# Reshaping an Antibody Fv Against a Thioredoxin-Family Protein, Mutation by Mutation

The most distinctive feature of this target site is a single lysine. In the starting model, three acidic side chains from the antibody heavy chain formed salt bridges with it, and an aromatic ring from each chain packed against it. The target was a thioredoxin family protein from Peribacillus, and the binder was an antibody Fv. Every structure and every effect described here was computed; none has been tested at the bench.

Target: MSIHSFSLEQLQQNILDNEIYGIYIYTPICGTCQVASKMLTVVESMLHELKVERIDLNFLPDLANHYKIESVPCFLLFENGTLKERIYAFQSVPDLYTKLNR

Starting binder (VH and VL): VH: QVHLQQSGAELMKPGASVKISCKATGYTFTSYFIEWVKQRPGHGLEWLGEISPRSGRAHYNEKFKGKATFTTDTSSNTAYMQLSSLTSEDSAVYYCSRDAADEGMAYWGQGTSVTVSS VL: DIVMTQATPSIPVTPGESVSISCRSNKSLLDILLNNRLYWFLQRPGQSPRLLIFRASNRFSGVPDRFSGSGSGTAFTLRISRVEAADVGIYFCLQQSWGSATFGAGTKLELK

Co-folded model of the target and the binder:
Amino acid sequence: MSIHSFSLEQLQQNILDNEIYGIYIYTPICGTCQVASKMLTVVESMLHELKVERIDLNFLPDLANHYKIESVPCFLLFENGTLKERIYAFQSVPDLYTKLNR
Amino acid sequence: QVHLQQSGAELMKPGASVKISCKATGYTFTSYFIEWVKQRPGHGLEWLGEISPRSGRAHYNEKFKGKATFTTDTSSNTAYMQLSSLTSEDSAVYYCSRDAADEGMAYWGQGTSVTVSS
Amino acid sequence: DIVMTQATPSIPVTPGESVSISCRSNKSLLDILLNNRLYWFLQRPGQSPRLLIFRASNRFSGVPDRFSGSGSGTAFTLRISRVEAADVGIYFCLQQSWGSATFGAGTKLELK
């Protein structure tokens, strides 16, 4: 999945426009990120109101400092324009569903 | 529902050390940073630093580096701050607070008074 | 280092009046996502600080709409319309980012 040329203005607008929004943070060399992304895709199909943007942190490295992101993979859950939780544990589809069903 | 309960008041002698606790309930402890704040009359609020319960990494205000040390115990959902080599300037109320980046310090403990006698 | 200045240490008010509290920083608080990392708190006597406004203009949950924040960059204002007795206390501004935070000295709101 290619994440490039995504503007910070567009990202902020997407965060503000949605009652529930997610940002999945990864890097290409992250060994667990592909499996986590696949789990997330399944959960997205079950939670129709959840919109998710996948961002390669190498293209927006300042996001790590801004959101206090300590490692990848990381899912940032926003509610009504505000960051509510950082999720690092991608143990199973049921576990992830429970965390994201807000 | 989010609640931060701090340990009780401490009366200490100069040169001693004290450890203050902050027990968190009502949320996932490892998902949020814990901030420490000092309040002396006449000096307002001073940020001491923060710790991630997830990683155990801490950032300190340079002014308090070496004075304050932060730890956490994820099995008891408790954050700790130790103050060393106490002087009268350490007499203050100390707060813990939870931080989630966007909303900042939205949830605060009740404060712990530390008094260092002469 | 970021320095936060609340130039007015005390403001006397009559209930029902509107009041504005100023906060200035020596450096822009606008981050790369165009959010101002500026926060407002009320501390009533004997209580912990209470968050009122986050990111310059967003009211925290449960905060009445007579509190509003404005400003950008280096100059910020908290406005309180129709002041009530429960609004007395000290108002602090705060700048905060990962690994850094600075409070203003506070502005005390007093009833006449």

H: marks the heavy chain, L: the light chain, and residues without a prefix belong to the target. Numbering runs sequentially along each chain.

The lysine was K68. H:E35, H:E50 and H:D99 bridged to it, while H:F33 and L:W98 packed on it. Nearby, the heavy chain also reached Y67, the T82–R86 strand and E70, while the light chain covered L8, Q12 and H66. Each mutant below was compared with the template, the best design up to that point.

## 1. H:A100->D / L:L34->V / L:N35->G / L:W98->P

H:A100, in CDR-H3, grazed L83 and R86. In CDR-L1, L:L34 lay near E9 and L:N35 hydrogen-bonded to Q12. L:W98, in CDR-L3, packed on A64, N65, K68, I69 and E70.

The combined change was predicted to hurt binding, so the template stayed. L:P98 kept only N65, and L:G35 had no steady contact, although L:V34 gained packing on Y67. Losing the large aromatic ring probably contributed, but four mutations changed together.

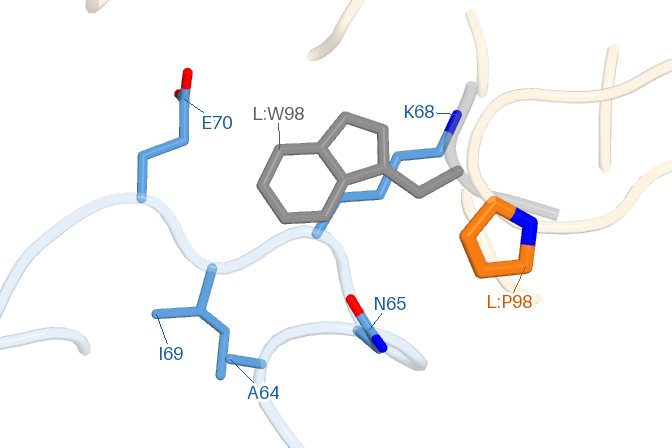
Old (gray) and new (orange) side chains for L:W98->P, near target residues A64, N65, K68, I69 and E70 (blue). Throughout, dashed lines are the polar contacts of just the one model drawn; the text counts only contacts that most of the models share.

## 2. L:W98->Y

Here the same CDR-L3 tryptophan, with its five packing partners, was changed alone.

Under L:W98->Y, the predicted affinity moved downward, and the template was kept. L:Y98 packed on N65 and K68 but no longer on A64, I69 or E70. Tyrosine is aromatic too, but smaller, which likely explains the reduced coverage.

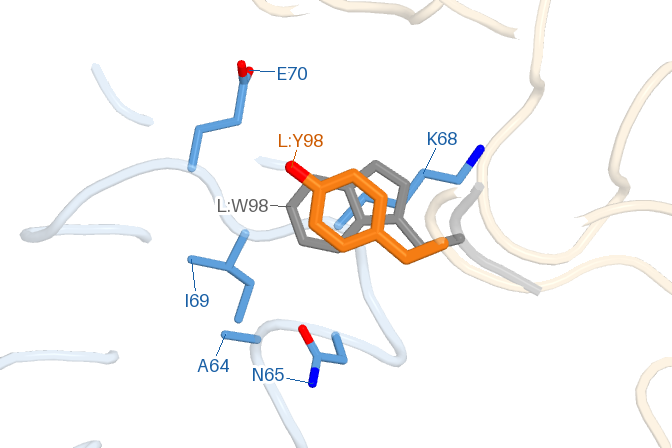
Close-up of L:W98->Y beside target residues A64, N65, K68, I69 and E70.

## 3. H:D99->Q / L:W98->L

H:D99, in CDR-H3, formed a salt bridge with K68. L:W98 still covered its original patch.

With H:D99->Q / L:W98->L, the modelled complex seemed more loosely bound, and neither mutation was carried forward. H:Q99 packed on K68 and hydrogen-bonded to R86, while L:L98 held only N65 and K68. Glutamine carries no charge, so it could not replace the salt bridge; how much each mutation cost remained unresolved.

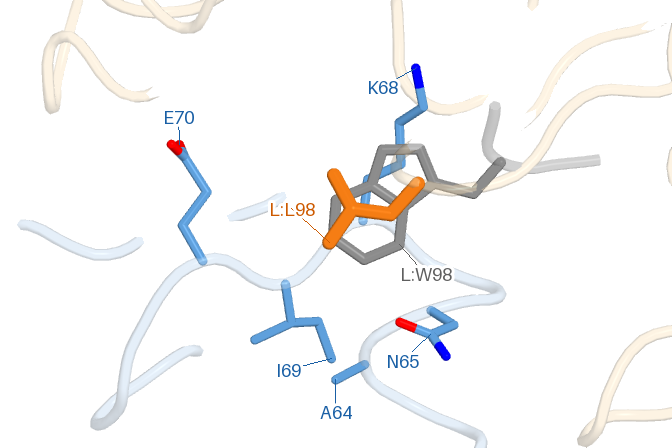
Close-up of L:W98->L beside target residues A64, N65, K68, I69 and E70.

## 4. H:S31->N / L:L34->F

H:S31, in CDR-H1, hydrogen-bonded to E85 and, through its own backbone, to R86. L:L34, in CDR-L1, came only marginally close to E9.

In the presence of H:S31->N / L:L34->F, predicted binding appeared enhanced, and this mutant became the template. H:N31 kept both earlier bonds and added one from its side chain to the backbone of R86. L:F34 packed on E9 and Q12, plausibly because its ring is larger than leucine's side chain. The pair was not separated.

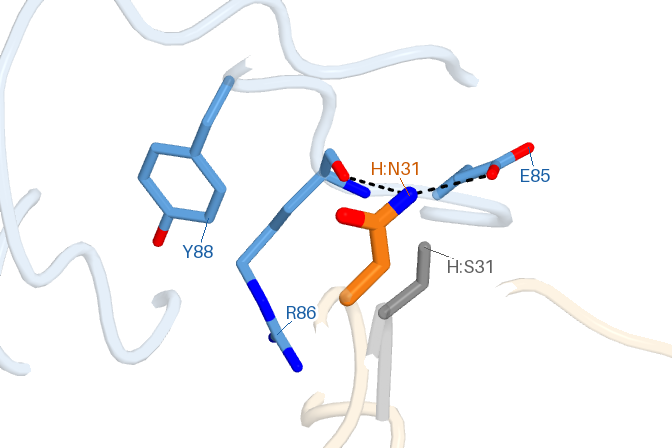
Close-up of H:S31->N beside target residues E85, R86 and Y88.

## 5. H:E103->R

H:E103, in CDR-H3, packed on T82 and formed a salt bridge with K84.

Following H:E103->R, this binder was predicted to bind the target far less tightly, and the template did not change. H:R103 still packed on T82 but placed a positive charge close to K84. Repulsion in place of attraction is the likely reason.

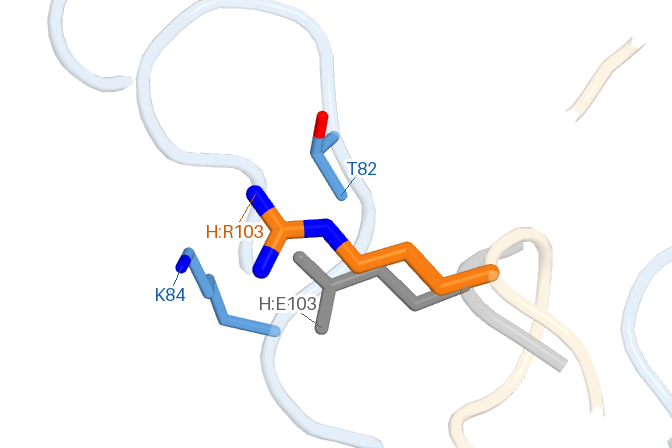
Close-up of H:E103->R beside target residues T82 and K84.

## 6. H:A101->V

H:A101, in CDR-H3, packed on Y67.

The H:A101->V change was predicted to help binding, and it entered the template. H:V101 packed on Y67, K68 and L83, and L:I32 also gained contacts with L63 and H66. Valine's larger nonpolar side chain probably filled space that alanine had left open.

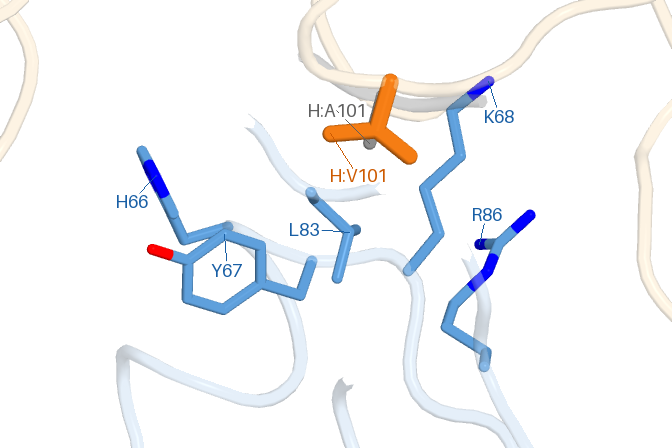
Close-up of H:A101->V beside target residues H66, Y67, K68, L83 and R86.

## 7. H:S52->H / H:S55->P / L:I32->P / L:F34->L

Both CDR-H2 serines, H:S52 and H:S55, hydrogen-bonded to E70. In CDR-L1, L:I32 packed on D62, L63 and H66, and L:F34 on L8, E9 and Q12.

Under these four mutations, the predicted affinity moved sharply downward, leaving the template as it was. The binder settled in a different pose: H:H52 packed on T41, H:P55 lay near T41, and L:P32 and L:L34 had no steady contacts. With the whole pose altered, no single mutation could be blamed.

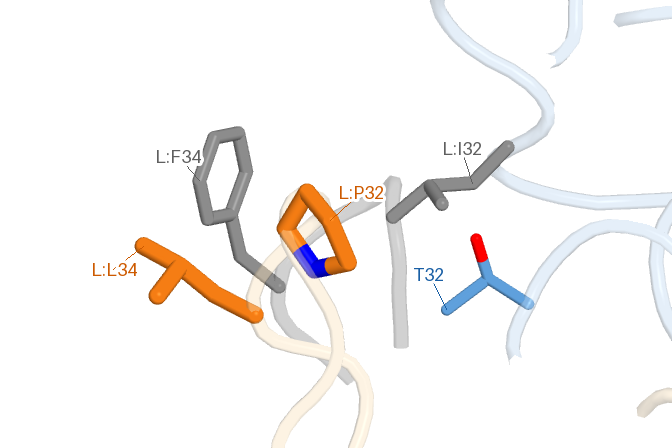
Close-up of L:F34->L and L:I32->P near target residue T32, with the old binder laid onto the new pose.

## 8. H:N31->S / L:I32->L

H:N31 hydrogen-bonded to E85 and made both side-chain and backbone bonds to R86. L:I32 packed on D62, L63 and H66.

With H:N31->S / L:I32->L, the modelled complex seemed about as tightly bound, and the template was retained. H:S31 kept only its backbone bond to R86, while L:L32 added L8 to its partners. The lost polar contacts and the added packing may have offset each other.

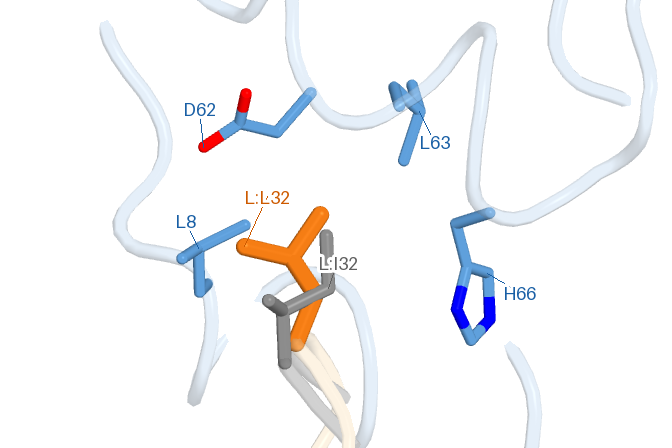
Close-up of L:I32->L beside target residues L8, D62, L63 and H66.

## 9. H:E103->R / L:I32->L

H:E103 again started from its T82 packing and K84 salt bridge, and L:I32 from D62, L63 and H66.

In the presence of H:E103->R / L:I32->L, predicted binding appeared diminished, and both mutations were dropped. H:R103 packed on T82 and now hydrogen-bonded to it, but still sat close to K84. L:L32 gained L8 and lost L63. The clash of like charges probably outweighed the new bond.

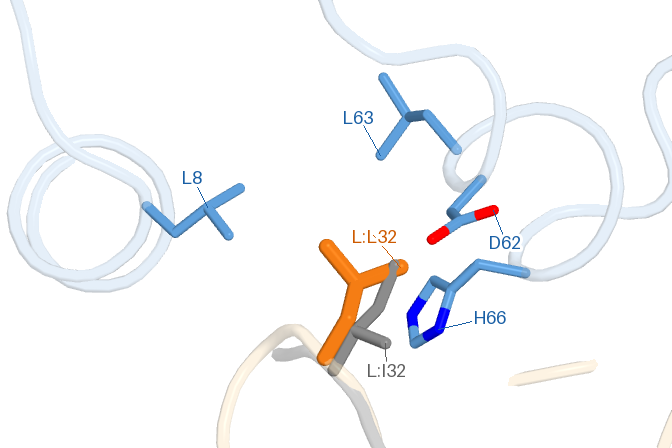
Close-up of L:I32->L, made together with H:E103->R, beside target residues L8, D62, L63 and H66.

## 10. H:D102->R

H:D102, in CDR-H3, packed on T82 and L83 and hydrogen-bonded to the backbone of L83.

Following H:D102->R, this binder was predicted to bind the target far less tightly, so the template stood. The model did not settle on a reliable arrangement, leaving no new contacts to interpret. Arginine's greater size and opposite charge may have been poorly accommodated.

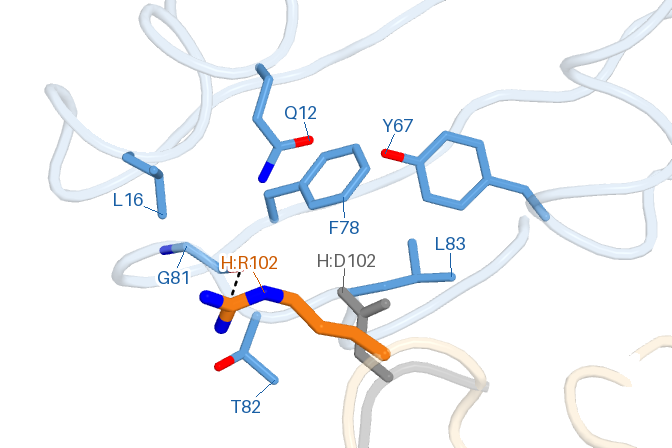
Close-up of H:D102->R near target residues Q12, L16, Y67, F78, G81, T82 and L83.

## 11. H:N31->H / H:E103->D / L:R55->G / L:S97->P

H:N31 held E85 and R86, and H:E103 held T82 and K84. L:R55, in CDR-L2, hydrogen-bonded to T82 and the backbone of G81. L:S97, in CDR-L3, was only loosely near K68.

This combined change was predicted to hurt binding badly, and the template persisted. H:H31 kept just its backbone bond to R86, H:D103 lost the K84 salt bridge, and L:G55 and L:P97 had no steady contacts. Aspartate is shorter than glutamate, which may explain the lost bridge, but the individual costs were not isolated.

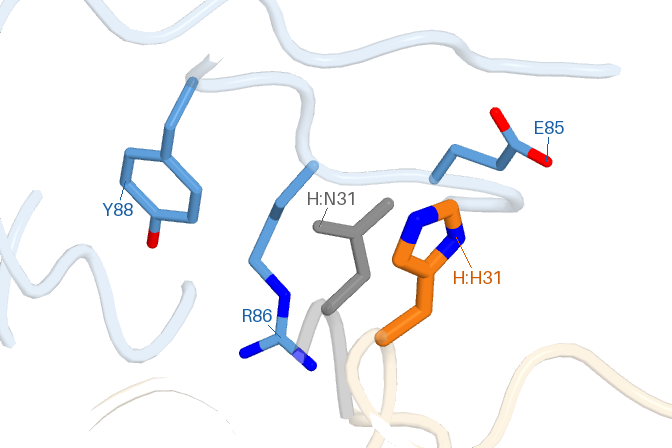
Close-up of H:N31->H beside target residues E85, R86 and Y88.

## 12. H:E50->D / H:S52->Y / H:D99->E / L:W98->N

H:E50, in CDR-H2, and H:D99 both bridged to K68. H:S52 hydrogen-bonded to E70, and L:W98 packed across its five-residue patch.

Under these mutations, the predicted affinity moved downward, and none was kept. H:D50 preserved its salt bridge, but H:E99 bridged to R86 instead of K68. H:Y52 packed on E70 and Y88, and L:N98 hydrogen-bonded to N65 while packing only on N65 and K68. Small, polar asparagine probably could not replace tryptophan's broad packing, though other changes may have mattered.

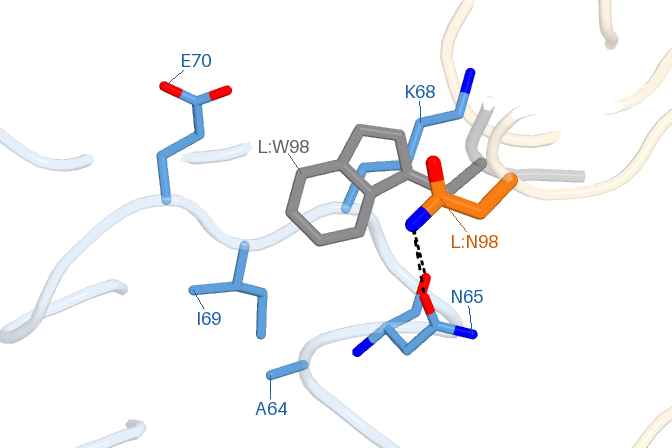
Close-up of L:W98->N beside target residues A64, N65, K68, I69 and E70.

## 13. H:D102->H / L:F34->W / L:R37->A / L:W98->K

H:D102 held T82 and L83, and L:F34 packed on L8, E9 and Q12. L:R37, in CDR-L1, lay near H66, and L:W98 retained its wide patch.

With these four mutations, the modelled complex seemed more loosely bound, and the template remained in place. H:H102 kept the L83 backbone bond and added packing on Y67 and F78, while L:W34 matched the old phenylalanine's contacts. L:A37 and L:K98 had no steady contacts. A positive L:K98 was probably unwelcome near K68, but its effect was not isolated.

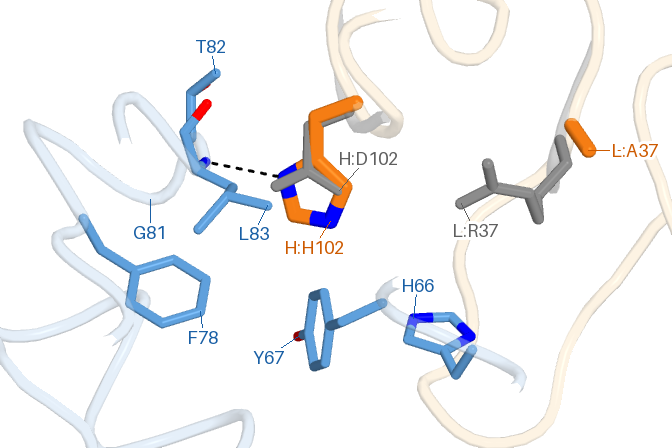
Close-up of H:D102->H and L:R37->A near target residues H66, Y67, F78, G81, T82 and L83.

## 14. H:E50->Y

H:E50 formed one of the salt bridges with K68.

In the presence of H:E50->Y, predicted binding appeared diminished, so glutamate was retained. H:Y50 only skimmed K68, and L:W98 lost its packing on K68 and A64. Tyrosine has no negative charge to pair with the lysine, the likeliest reason for the decline.

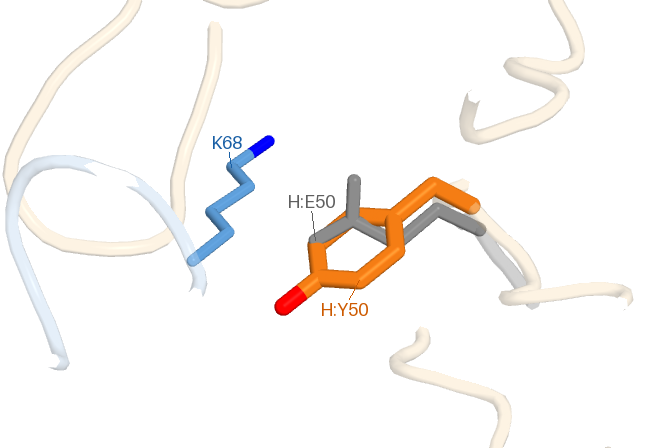
Close-up of H:E50->Y beside target residue K68.

## 15. H:N31->S / H:F33->W / H:A58->T / L:D31->E

H:N31 bonded to E85 and R86, while H:F33, also in CDR-H1, packed on K68, E70 and R86. H:A58, in CDR-H2, had no steady contact. L:D31, in CDR-L1, packed on H66.

Following these mutations, this binder was predicted to bind the target more tightly, and all four entered the template. H:S31 kept its backbone bond to R86, H:W33 packed on K68 and E70, and H:T58 still touched nothing steadily. L:E31 both packed on and hydrogen-bonded to H66. Glutamate's extra length may have helped there, but the gain could not be assigned to one mutation.

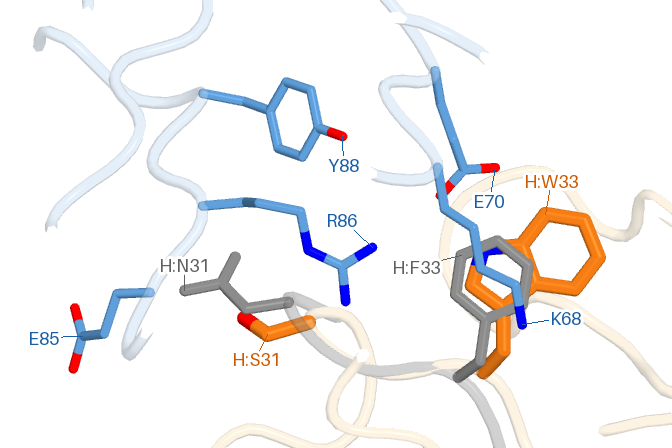
Close-up of H:F33->W and H:N31->S beside target residues K68, E70, E85, R86 and Y88.

## 16. H:Y32->D / H:S55->K / H:V101->L / H:D102->P

H:Y32, in CDR-H1, hydrogen-bonded to the backbone of K84, and H:S55 to E70. H:V101 packed on Y67, K68 and L83; H:D102 held T82 and L83.

This combined change was predicted to hurt binding severely, and the template was left intact. The pose shifted: H:D32 bridged to R86, H:K55 packed on E70, H:L101 moved to L83 through R86, and H:P102 packed on T82 and K84. Proline's side chain could not replace aspartate's hydrogen bond, but the shift prevented a clear assignment of cause.

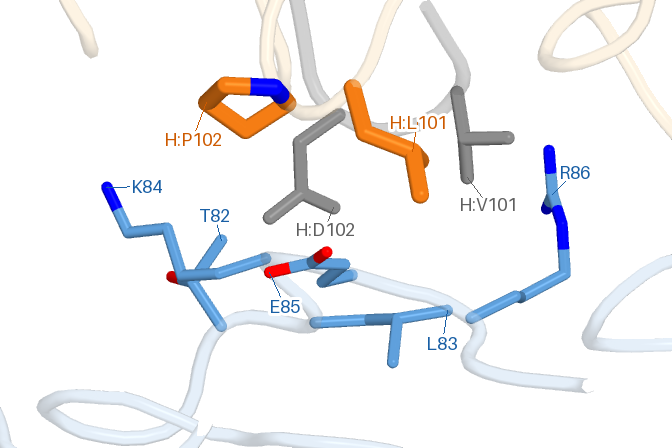
Close-up of H:V101->L and H:D102->P near target residues T82, L83, K84, E85 and R86, with the old binder laid onto the new pose.

## 17. H:Y32->D / H:E50->K / H:R54->H / L:F54->S

H:Y32 held the K84 backbone, and H:E50 bridged to K68. H:R54, in CDR-H2, hydrogen-bonded to S71 and packed on Y88. L:F54, in the framework, packed on T82.

Under these mutations, the predicted affinity moved far downward, and the template survived unchanged. H:D32 bridged to R86, and H:H54 kept S71 and Y88 while adding E70. L:S54 lost T82, and H:K50 sat close to K68, where H:E35 also lost its salt bridge. Repulsion between the two lysines was a likely contributor, though not an isolated one.

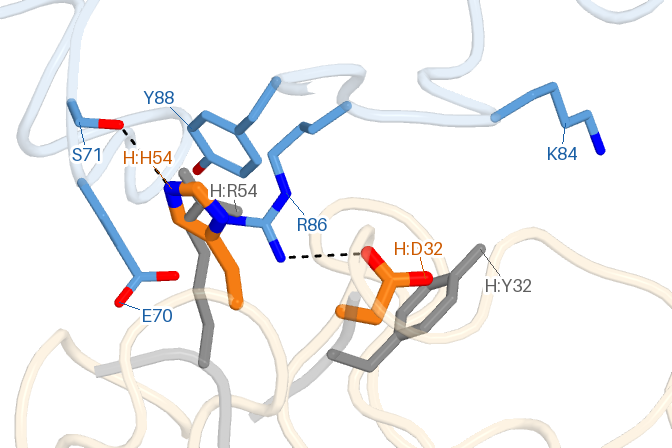
Close-up of H:R54->H and H:Y32->D beside target residues E70, S71, K84, R86 and Y88.

## The final design

The best design overall was the mutant from section 15, predicted to bind far better than the start. It differed by H:F33->W, H:A58->T, H:A101->V, L:D31->E and L:L34->F.

Final binder (VH and VL): VH: QVHLQQSGAELMKPGASVKISCKATGYTFTSYWIEWVKQRPGHGLEWLGEISPRSGRTHYNEKFKGKATFTTDTSSNTAYMQLSSLTSEDSAVYYCSRDAVDEGMAYWGQGTSVTVSS VL: DIVMTQATPSIPVTPGESVSISCRSNKSLLEILFNNRLYWFLQRPGQSPRLLIFRASNRFSGVPDRFSGSGSGTAFTLRISRVEAADVGIYFCLQQSWGSATFGAGTKLELK

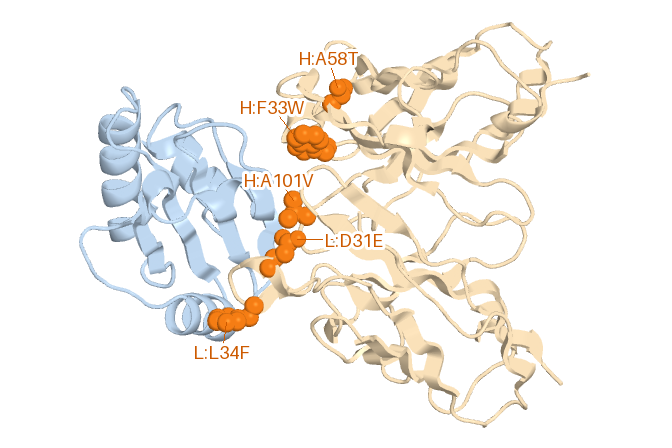
The whole final complex, with the target in pale blue, the binder in pale orange and the side chains that differ from the start as orange spheres.

## What this target wanted from a binder

The predictions favored negative charge around K68. At H:50, uncharged tyrosine alone was unfavorable, and lysine appeared in a much worse combination. Aspartate preserved the bridge, but its own effect stayed unclear. H:D99 was best left alone, since both replacements came in weaker combinations. At H:103, glutamate suited K84; arginine was unfavorable both alone and in company.

L:98 favored tryptophan. Even tyrosine alone was predicted to be worse, and proline, leucine, asparagine and lysine all appeared in weaker combinations. At H:101, valine clearly beat alanine, while leucine was tested only amid a shifted pose. H:D102 was worth keeping: arginine alone was strongly unfavorable, and histidine and proline fared no better in combinations.

More tentatively, phenylalanine at L:34, tryptophan at H:33 and glutamate at L:31 each arrived in favorable groups. H:31 tolerated serine or asparagine in such groups. The predictions advised against placing positive charge beside K68 or K84, trimming the broad aromatic packing of L:W98, or replacing H:Y32 with aspartate, although that last change was never tested alone.